Design review of a minibinder against a Bacillaceae SHOCT domain-containing protein

Target sequence: MAELAFKEYSFKKGSKTTVYLYQSSIEIIHHGFLGKFNRVKLMQFKNITEVIIKNPGFASNGSIILDCGNNKNKNERHENTIEFAKIEKELAIDLKEMIETKIEEIKGQRADSAIDNFDKLKKLKELADLDILSEEEYQEQKERILES

Starting binder, 67 residues: SIEIEMEVEEEDEPDEDIEIEYEYEDEEETAEENRATYRRILAQYRRKNPGSRNGRRVIIRARVRRR

Folding the sequences together gives this model.
């Protein structure tokens, strides 16, 4: 199913980078120069373990780094990095907070799904204990819940 | 319309991401059209690989030419 992006961020002063946020993934477009060096990275929020922000200095741009846990040492790859100028700091902070919100939402969805399965199993057992379900029906439905 | 030549690499990788590198052979492109271009590249890749599942990192390198 094709998704529509719910949020768009454009960084134009540090480097030319456009970011689109989808419900489960992030799309980072590094616009090239003179038609060259265009790069796009599609990542899933579930694979992002940390969002690191480096503030701009006097002579340097800031950056947002999406760390996936693969290589945490000196990992400043352009693909996972969104550079921003000092004047774009508020935009960068908003992007970082939105990504962190999505990461937390996905963690919550996984926790909620586990709770839902536990609740379903508990209710299923209650029906079996009341003889509303046969043992065969109970085992069949139990397997369905555990397979989800 | 545009023509796309692409090379695809697939690697076993836990991240399951897609990287697209592309360049225009003859002209520069405006930023407004970059999204449309890479979307065509991605669509062409997915059309050729319709069962797409993953545990794989995909690297697509494309050259783009206008007719």
């Amino acid at each position: 199913m094709a998704e529509l992006a719910f949020k768009e961020y454009s960084f134009k002063k540090g480097s030319k980078t456009t970011v689109y946020l989808y419900q489960s993934s992030i799309e980072i477009i590094h616009h090239g120069f003179l038609g060259k060096f265009n790069r796009v990275k599609l990542m899933q929020f579930k694979n992002i373990t940390e969002v690191i922000i480096k503030n701009p200095g006097f002579a340097s741009n800031g950056s947002i780094i999406l760390d996936c846990g693969n290589n945490k040492n000196k990992n400043e790859r352009h693909e996972n990095t969104i550079e921003f100028a000092k004047i774009e700091k508020e935009l960068a902070i908003d992007l970082k907070e939105m990504i962190e919100t999505k990461i937390e939402e996905i963690k919550g969805q996984r926790a909620d799904s586990a709770i839902d399965n536990f609740d379903k199993l508990k209710k299923l057992k209650e029906l079996a204990d009341l003889d509303i379900l046969s043992e065969e029906e109970y085992q069949e439905q139990k397997e369905r819940i555990l397979e989800s | 319309s545009i023509e796309i030549e692409m090379e695809v690499e697939e690697e076993d990788e836990p991240d399951e991401d897609i990287e697209i590198e592309y360049e225009y052979e003859d002209e520069e492109e405006t930023a407004e059209e970059n999204r449309a271009t890479y979307r065509r590249i991605l669509a062409q890749y997915r059309r050729k690989n319709p069962g797409s599942r993953n545990g794989r990192r995909v690297i697509i390198r494309a050259r783009v030419r206008r007719r």

The site centres on the target strand running from Asn38 to Gln44. The binder's second strand pairs with it, with backbone hydrogen bonds from binder Ile18, Ile20 and Tyr22 to target Leu42, Val40 and Asn38. The binder's helix lies across target Tyr20, Glu27, Ile29 and Val40. All structures here are modelled, so every effect on binding is a prediction rather than a measurement. Each mutant is built on and compared with the template, the best design so far.

1. Asp15His/Glu25Arg edits two loops. The backbone of binder Asp15 hydrogen-bonds to target Asn47, while binder Glu25 has no lasting contact. With this mutant, binding is expected to fall sharply relative to the template. No reliable complex emerges. The shift toward positive charge may suit the target's basic strand poorly, but neither edit is isolated.

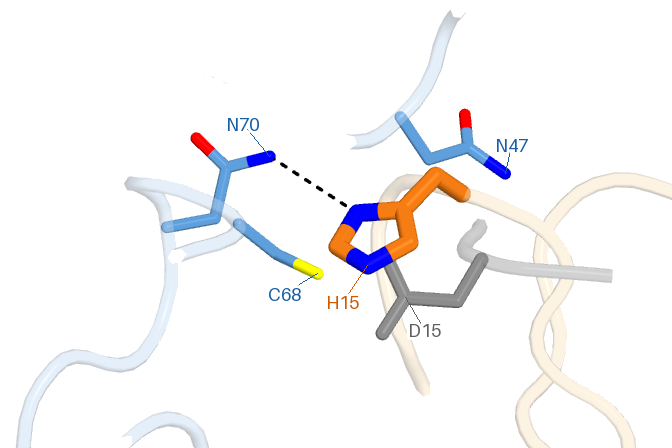
Asp15His near target Asn47, Cys68 and Asn70, with the old side chain gray, the new one orange and target residues blue. Throughout, dashed lines are the polar contacts of just the one model drawn; the discussion ignores those that don't recur across predictions.

2. Asp15Asn/Glu16Asp changes binder Asp15, bonded to target Asn47, and its neighbour, which forms a salt bridge with target Lys46. Predicted binding outperforms the template, and both edits are kept. Asn15 rests against target Asn47, and Asp16 hydrogen-bonds to target Gln44 and Asn47. The shorter acid may fit these amides better.

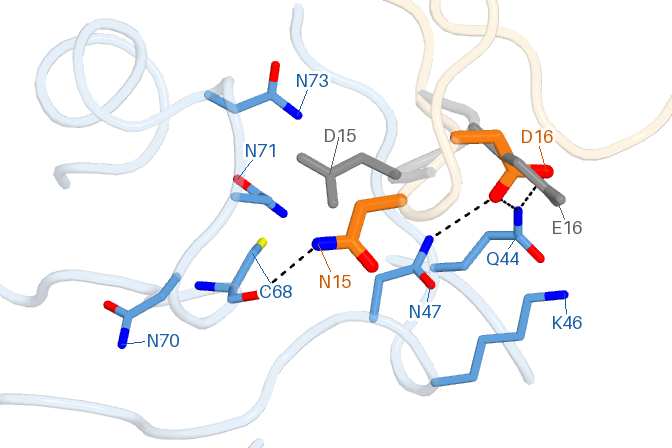
Asp15Asn/Glu16Asp with target Gln44, Lys46 and Asn47.

3. Tyr38Ala removes a helix ring that hydrogen-bonds to target Glu27 and lies against it and Val40. The modelled interaction loses much of the template's strength. The binder has no dependable placement, suggesting that this version of the helix relies on the ring to seat it.

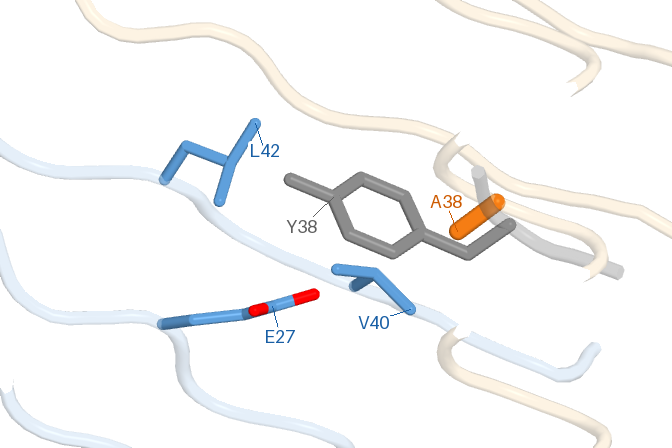
Tyr38Ala with target Glu27, Val40 and Leu42.

4. Glu23Leu/Arg57Ile replaces residues that form salt bridges with target Lys36 and Glu76, respectively. Binding is expected to decrease relative to the template. Leu23 contacts target Lys36 and Phe37, Ile57 only grazes target Lys41, and binder Tyr24 loses its backbone bond to target Gly35. The new contacts, including some elsewhere, apparently do not repay these losses.

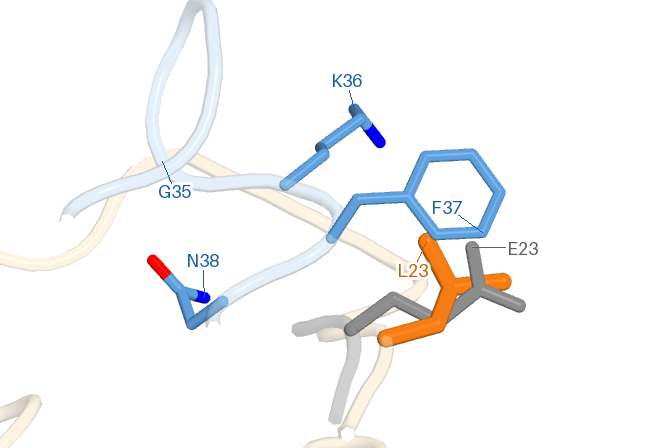
Glu23Leu with target Gly35, Lys36, Phe37 and Asn38.

5. Ile18Glu/Tyr38His alters the strand residue paired with target Leu42 and the ring on target Glu27 and Val40. Predicted binding falls far short of the template. No trustworthy pose is found. A charge beside the nonpolar target Leu42 is probably costly, and histidine may not reproduce tyrosine's reach.

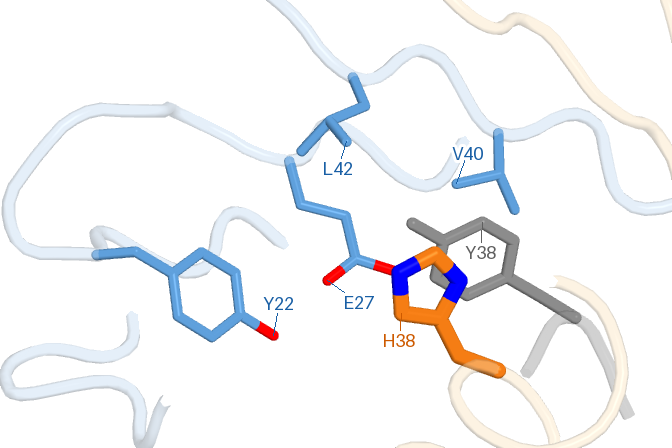
Tyr38His with target Tyr22, Glu27, Val40 and Leu42.

6. Glu13Ala/Asn34Val changes a loop acid that skims target Asn71 and Asn73, and a helix amide bonded to target His31. The computed interaction loses strength against the template. Ala13 makes no lasting contact, and Val34 meets target Ile29 and Asn38. Binder Asp16 loses its bond to target Asn47, and binder Glu23 its bridge to target Lys36, which may explain the decline.

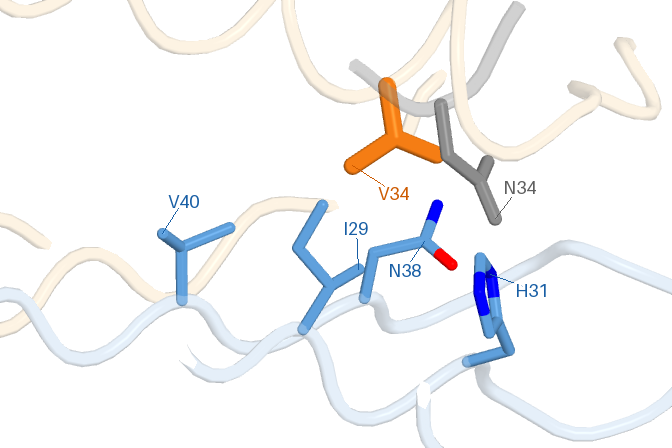
Asn34Val with target Ile29, His31, Asn38 and Val40.

7. Glu19Val/Tyr24Asp/Asn34Val spans strand, loop and helix. Binder Glu19 bridges to target Arg39 but sits near target Glu76 and Glu79; binder Tyr24 and Asn34 bond to target Gly35 and His31. Binding is expected to increase, and this mutant becomes the template. Val19 nestles among target Arg39, Lys41 and Glu79, Asp24 keeps the backbone bond, and Val34 contacts target Ile29. Relief of charge repulsion at position 19 is a plausible reason, though the edits share the credit.

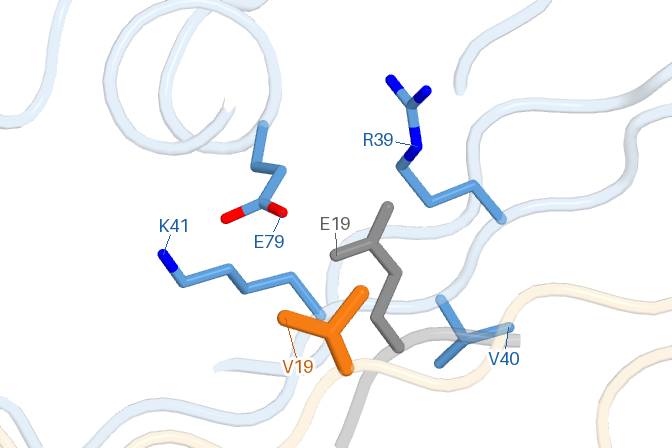
Glu19Val with target Arg39, Lys41 and Glu79.

8. Ile20Leu reshapes a residue whose backbone pairs with target Val40. Predicted binding underperforms the template by a wide margin. The pairing survives, but binder Ile18 loses target Ile132, and binder Leu42 and Arg46 lose contacts with target Asp131. Isoleucine's beta branching favors strands and may hold the surrounding fold in position.

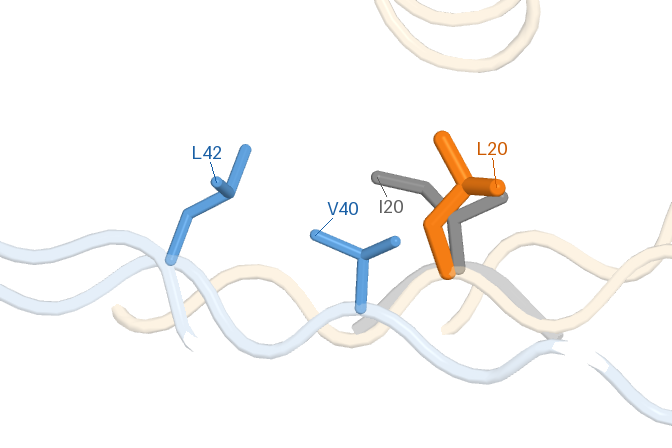
Ile20Leu with target Val40 and Leu42.

9. Tyr38Ala is applied to the current template, where the ring touches target Leu42 as well as Glu27 and Val40. The modelled interaction weakens greatly. No convincing complex forms, probably because nothing in this template makes up for the missing bulk.

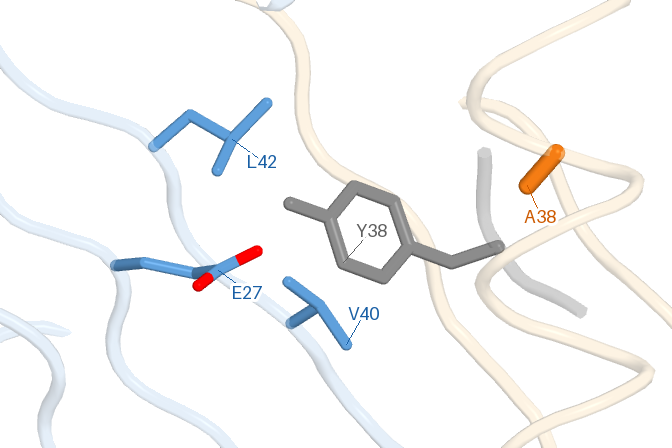
Tyr38Ala laid onto the earlier design's pose, with target Glu27, Val40 and Leu42.

10. Asp17Pro/Glu28Lys replaces acids that bridge to target Lys41 and Lys16, respectively. Binding is expected to drop well below the template's. Pro17 lies along target Lys41, Leu42 and Met43, and Lys28 touches target Leu34. Losing both bridges is a likely cause, and proline may also strain the entry to the binder's strand.

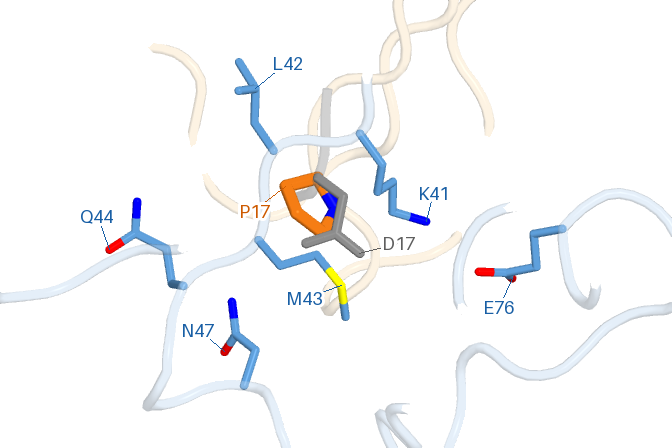
Asp17Pro with target Lys41, Leu42 and Met43.

11. Arg39Leu changes a helix residue that hydrogen-bonds to target Tyr22 and bridges to target Glu27. Predicted binding trails the template. Leu39 finds no stable partner, and the backbone bond of binder Asp24 moves from target Gly35 to Lys36. This patch seems to prefer a long, positively charged donor.

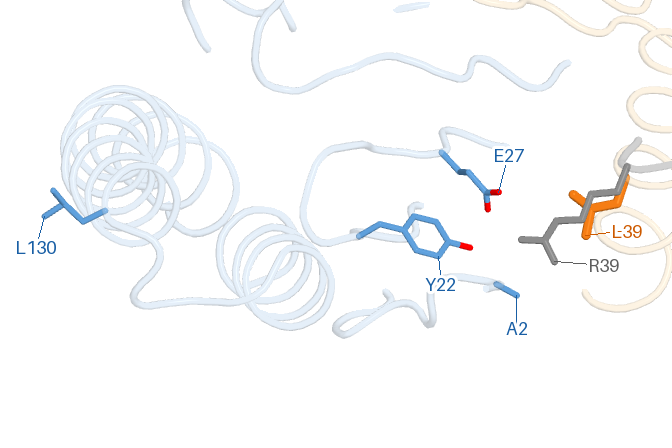
Arg39Leu with target Tyr22 and Glu27.

12. Glu32Ala/Ser52Arg edits residues at the fringe, the first brushing target Tyr20 and the second target Ser134 and Glu137. The computed interaction is weaker than the template's. Neither new side chain holds a contact, and the contacts do not explain the loss.

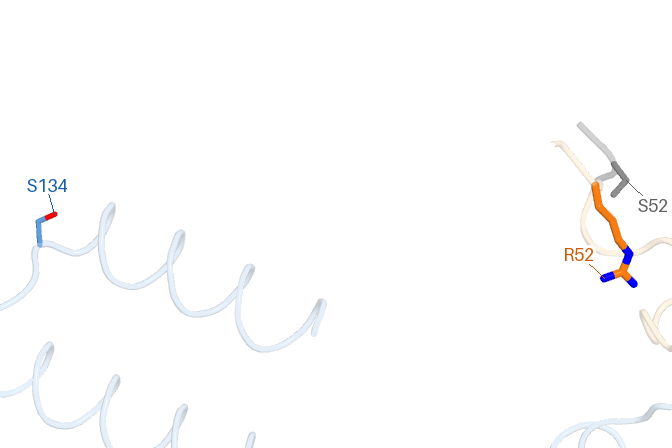
Ser52Arg with target Ser134.

13. Tyr22Trp/Arg39Phe/Arg46Gly/Asn54Asp touches several patches. In order, the old residues engage target Asn38; Tyr22 and Glu27; Asp131, Ile132 and Ser134; and Glu137. Binding is expected to decrease relative to the template. The pose shifts. Trp22 keeps its backbone pairing and adds target Val40, but the other three positions disengage, and their lost polar bonds probably outweigh the larger ring.

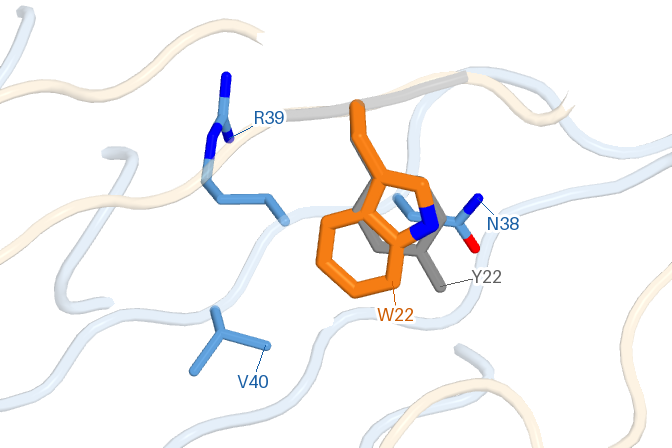
Tyr22Trp with target Asn38, Arg39 and Val40, the old binder laid onto the new pose.

14. Glu11Val replaces a first-strand acid that scarcely reaches target Asn73. Predicted binding surpasses the template, and the edit is kept. Val11 has no regular target contact, but binder Arg46 gains a bridge to target Glu137, and binder Arg53 bonds to target Ile132 and Glu137. The benefit looks indirect, perhaps reflecting valine's preference for strands.

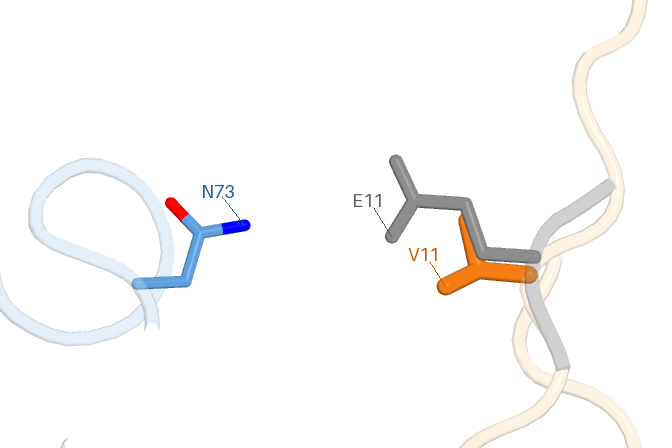
Glu11Val with target Asn73.

15. Glu10Ile/Glu29Pro/Tyr38Ala/Leu42Tyr again spans strand, loop and helix. Binder Glu10 has no lasting contact, and binder Glu29 grazes target His31 and Asn38. Binder Tyr38 covers target Glu27, Val40 and Leu42, while binder Leu42 meets target Asp131. The modelled interaction gains strength over the template, and all four edits carry forward. Ala38 touches target Val40, Pro29 stays peripheral, and Ile10 and Tyr42 hold no target contact. Binder Glu27 now engages target Leu34 and Gly35, and binder Glu32 bonds to target Tyr20. Since Tyr38Ala alone fares badly in earlier templates, its companions probably compensate: Tyr42 might restore bulk, or Pro29 might organize the loop.

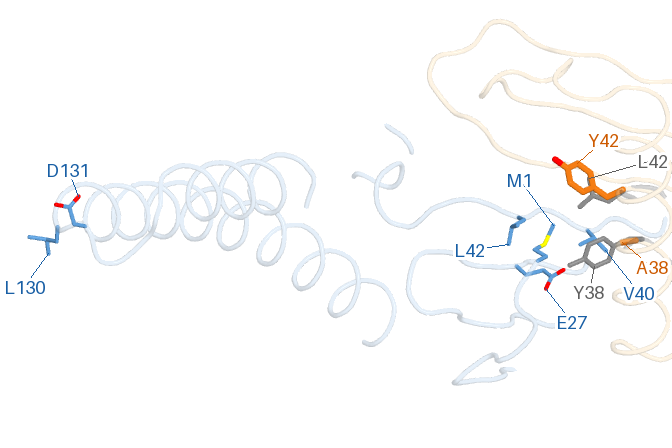
Tyr38Ala/Leu42Tyr with target Glu27, Val40, Leu42 and Asp131.

16. Asp24Ala trims a loop residue whose backbone bonds to target Gly35. Binding is expected to fall steeply relative to the template. Ala24 keeps that bond, but binder Glu27 lets go of target Leu34 and Gly35. Aspartate may support the shape this loop now adopts.

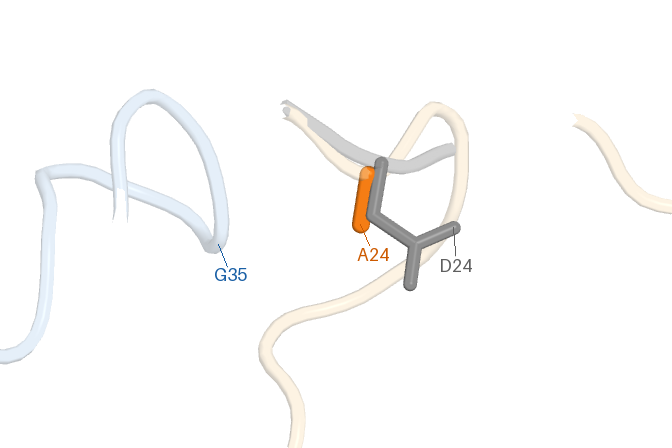
Asp24Ala with target Gly35.

17. Tyr22Asn/Arg57Glu changes the ring lying on target Asn38 and the arginine bridging to target Glu76 and Glu79. Predicted binding greatly underperforms the template. The binder cannot be placed reliably. An acid facing two target acids probably repels, and losing the ring may loosen the strand.

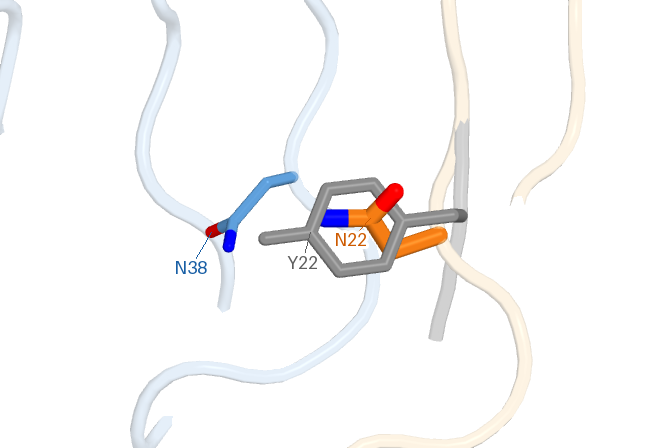
Tyr22Asn with target Asn38.

18. Asp17Glu/Ile18Phe/Ala31Ser alters residues that contact, in order, target Lys41 and Met43, target Leu42, and target Thr18. The computed interaction is far weaker than the template's. No credible pose remains. Larger side chains may crowd the start of the paired strand, though the three effects cannot be separated.

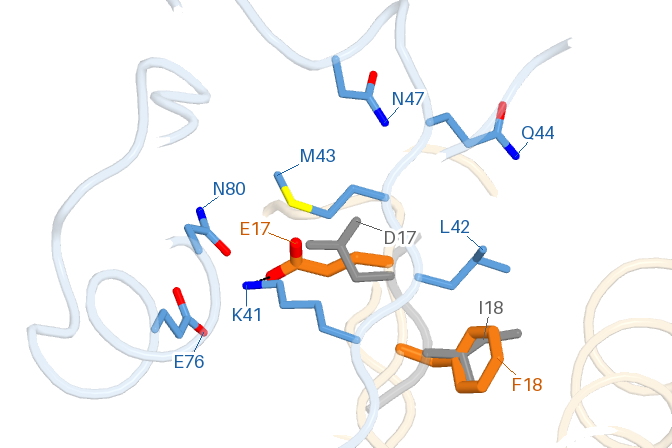
Asp17Glu/Ile18Phe with target Lys41, Leu42 and Met43.

The best design is mutant 15, which also carries the edits of mutants 2, 7 and 14 and is predicted to bind far better than the start.

Its sequence: SIEIEMEVEIVDEPNDDIVIEYEDEDEEPTAEEVRATARRIYAQYRRKNPGSRNGRRVIIRARVRRR

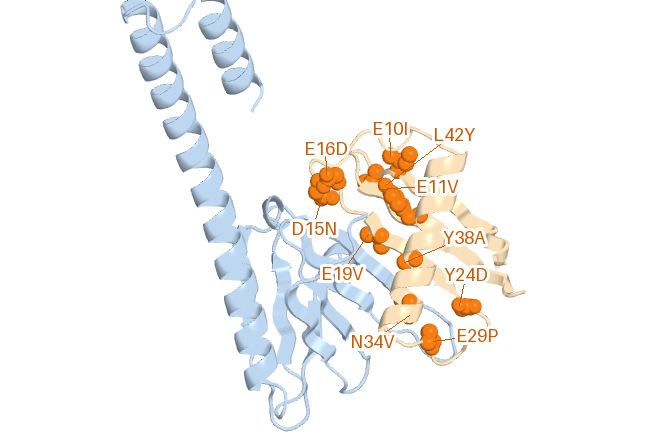
The final complex, with the target pale blue, the binder pale orange and side chains that differ from the start as orange spheres.

The predictions favor a binder whose strand pairs with target Asn38, Val40 and Leu42, with beta-branched residues at binder positions 18 to 20 and an aromatic at 22. Around it they favor complementary polar groups: binder Asp16 for target Gln44, binder Asp17 and Glu21 for target Lys41 and Arg39, and binder Arg57 for target Glu76 and Glu79. Binder Asp24 and Glu27 hold target Gly35 through their backbones. On the helix, the favored design sets nonpolar Val34 against target Ile29 and Arg39 against target Tyr22 and Glu27.

The predictions disfavor mutants that trade salt bridges for nonpolar contact, place acids near target Glu76 and Glu79, or disturb binder Ile18 and Ile20. They also disfavor shrinking binder Tyr38 on its own, and accept alanine there only in the mutant that also brings Ile10, Pro29 and Tyr42.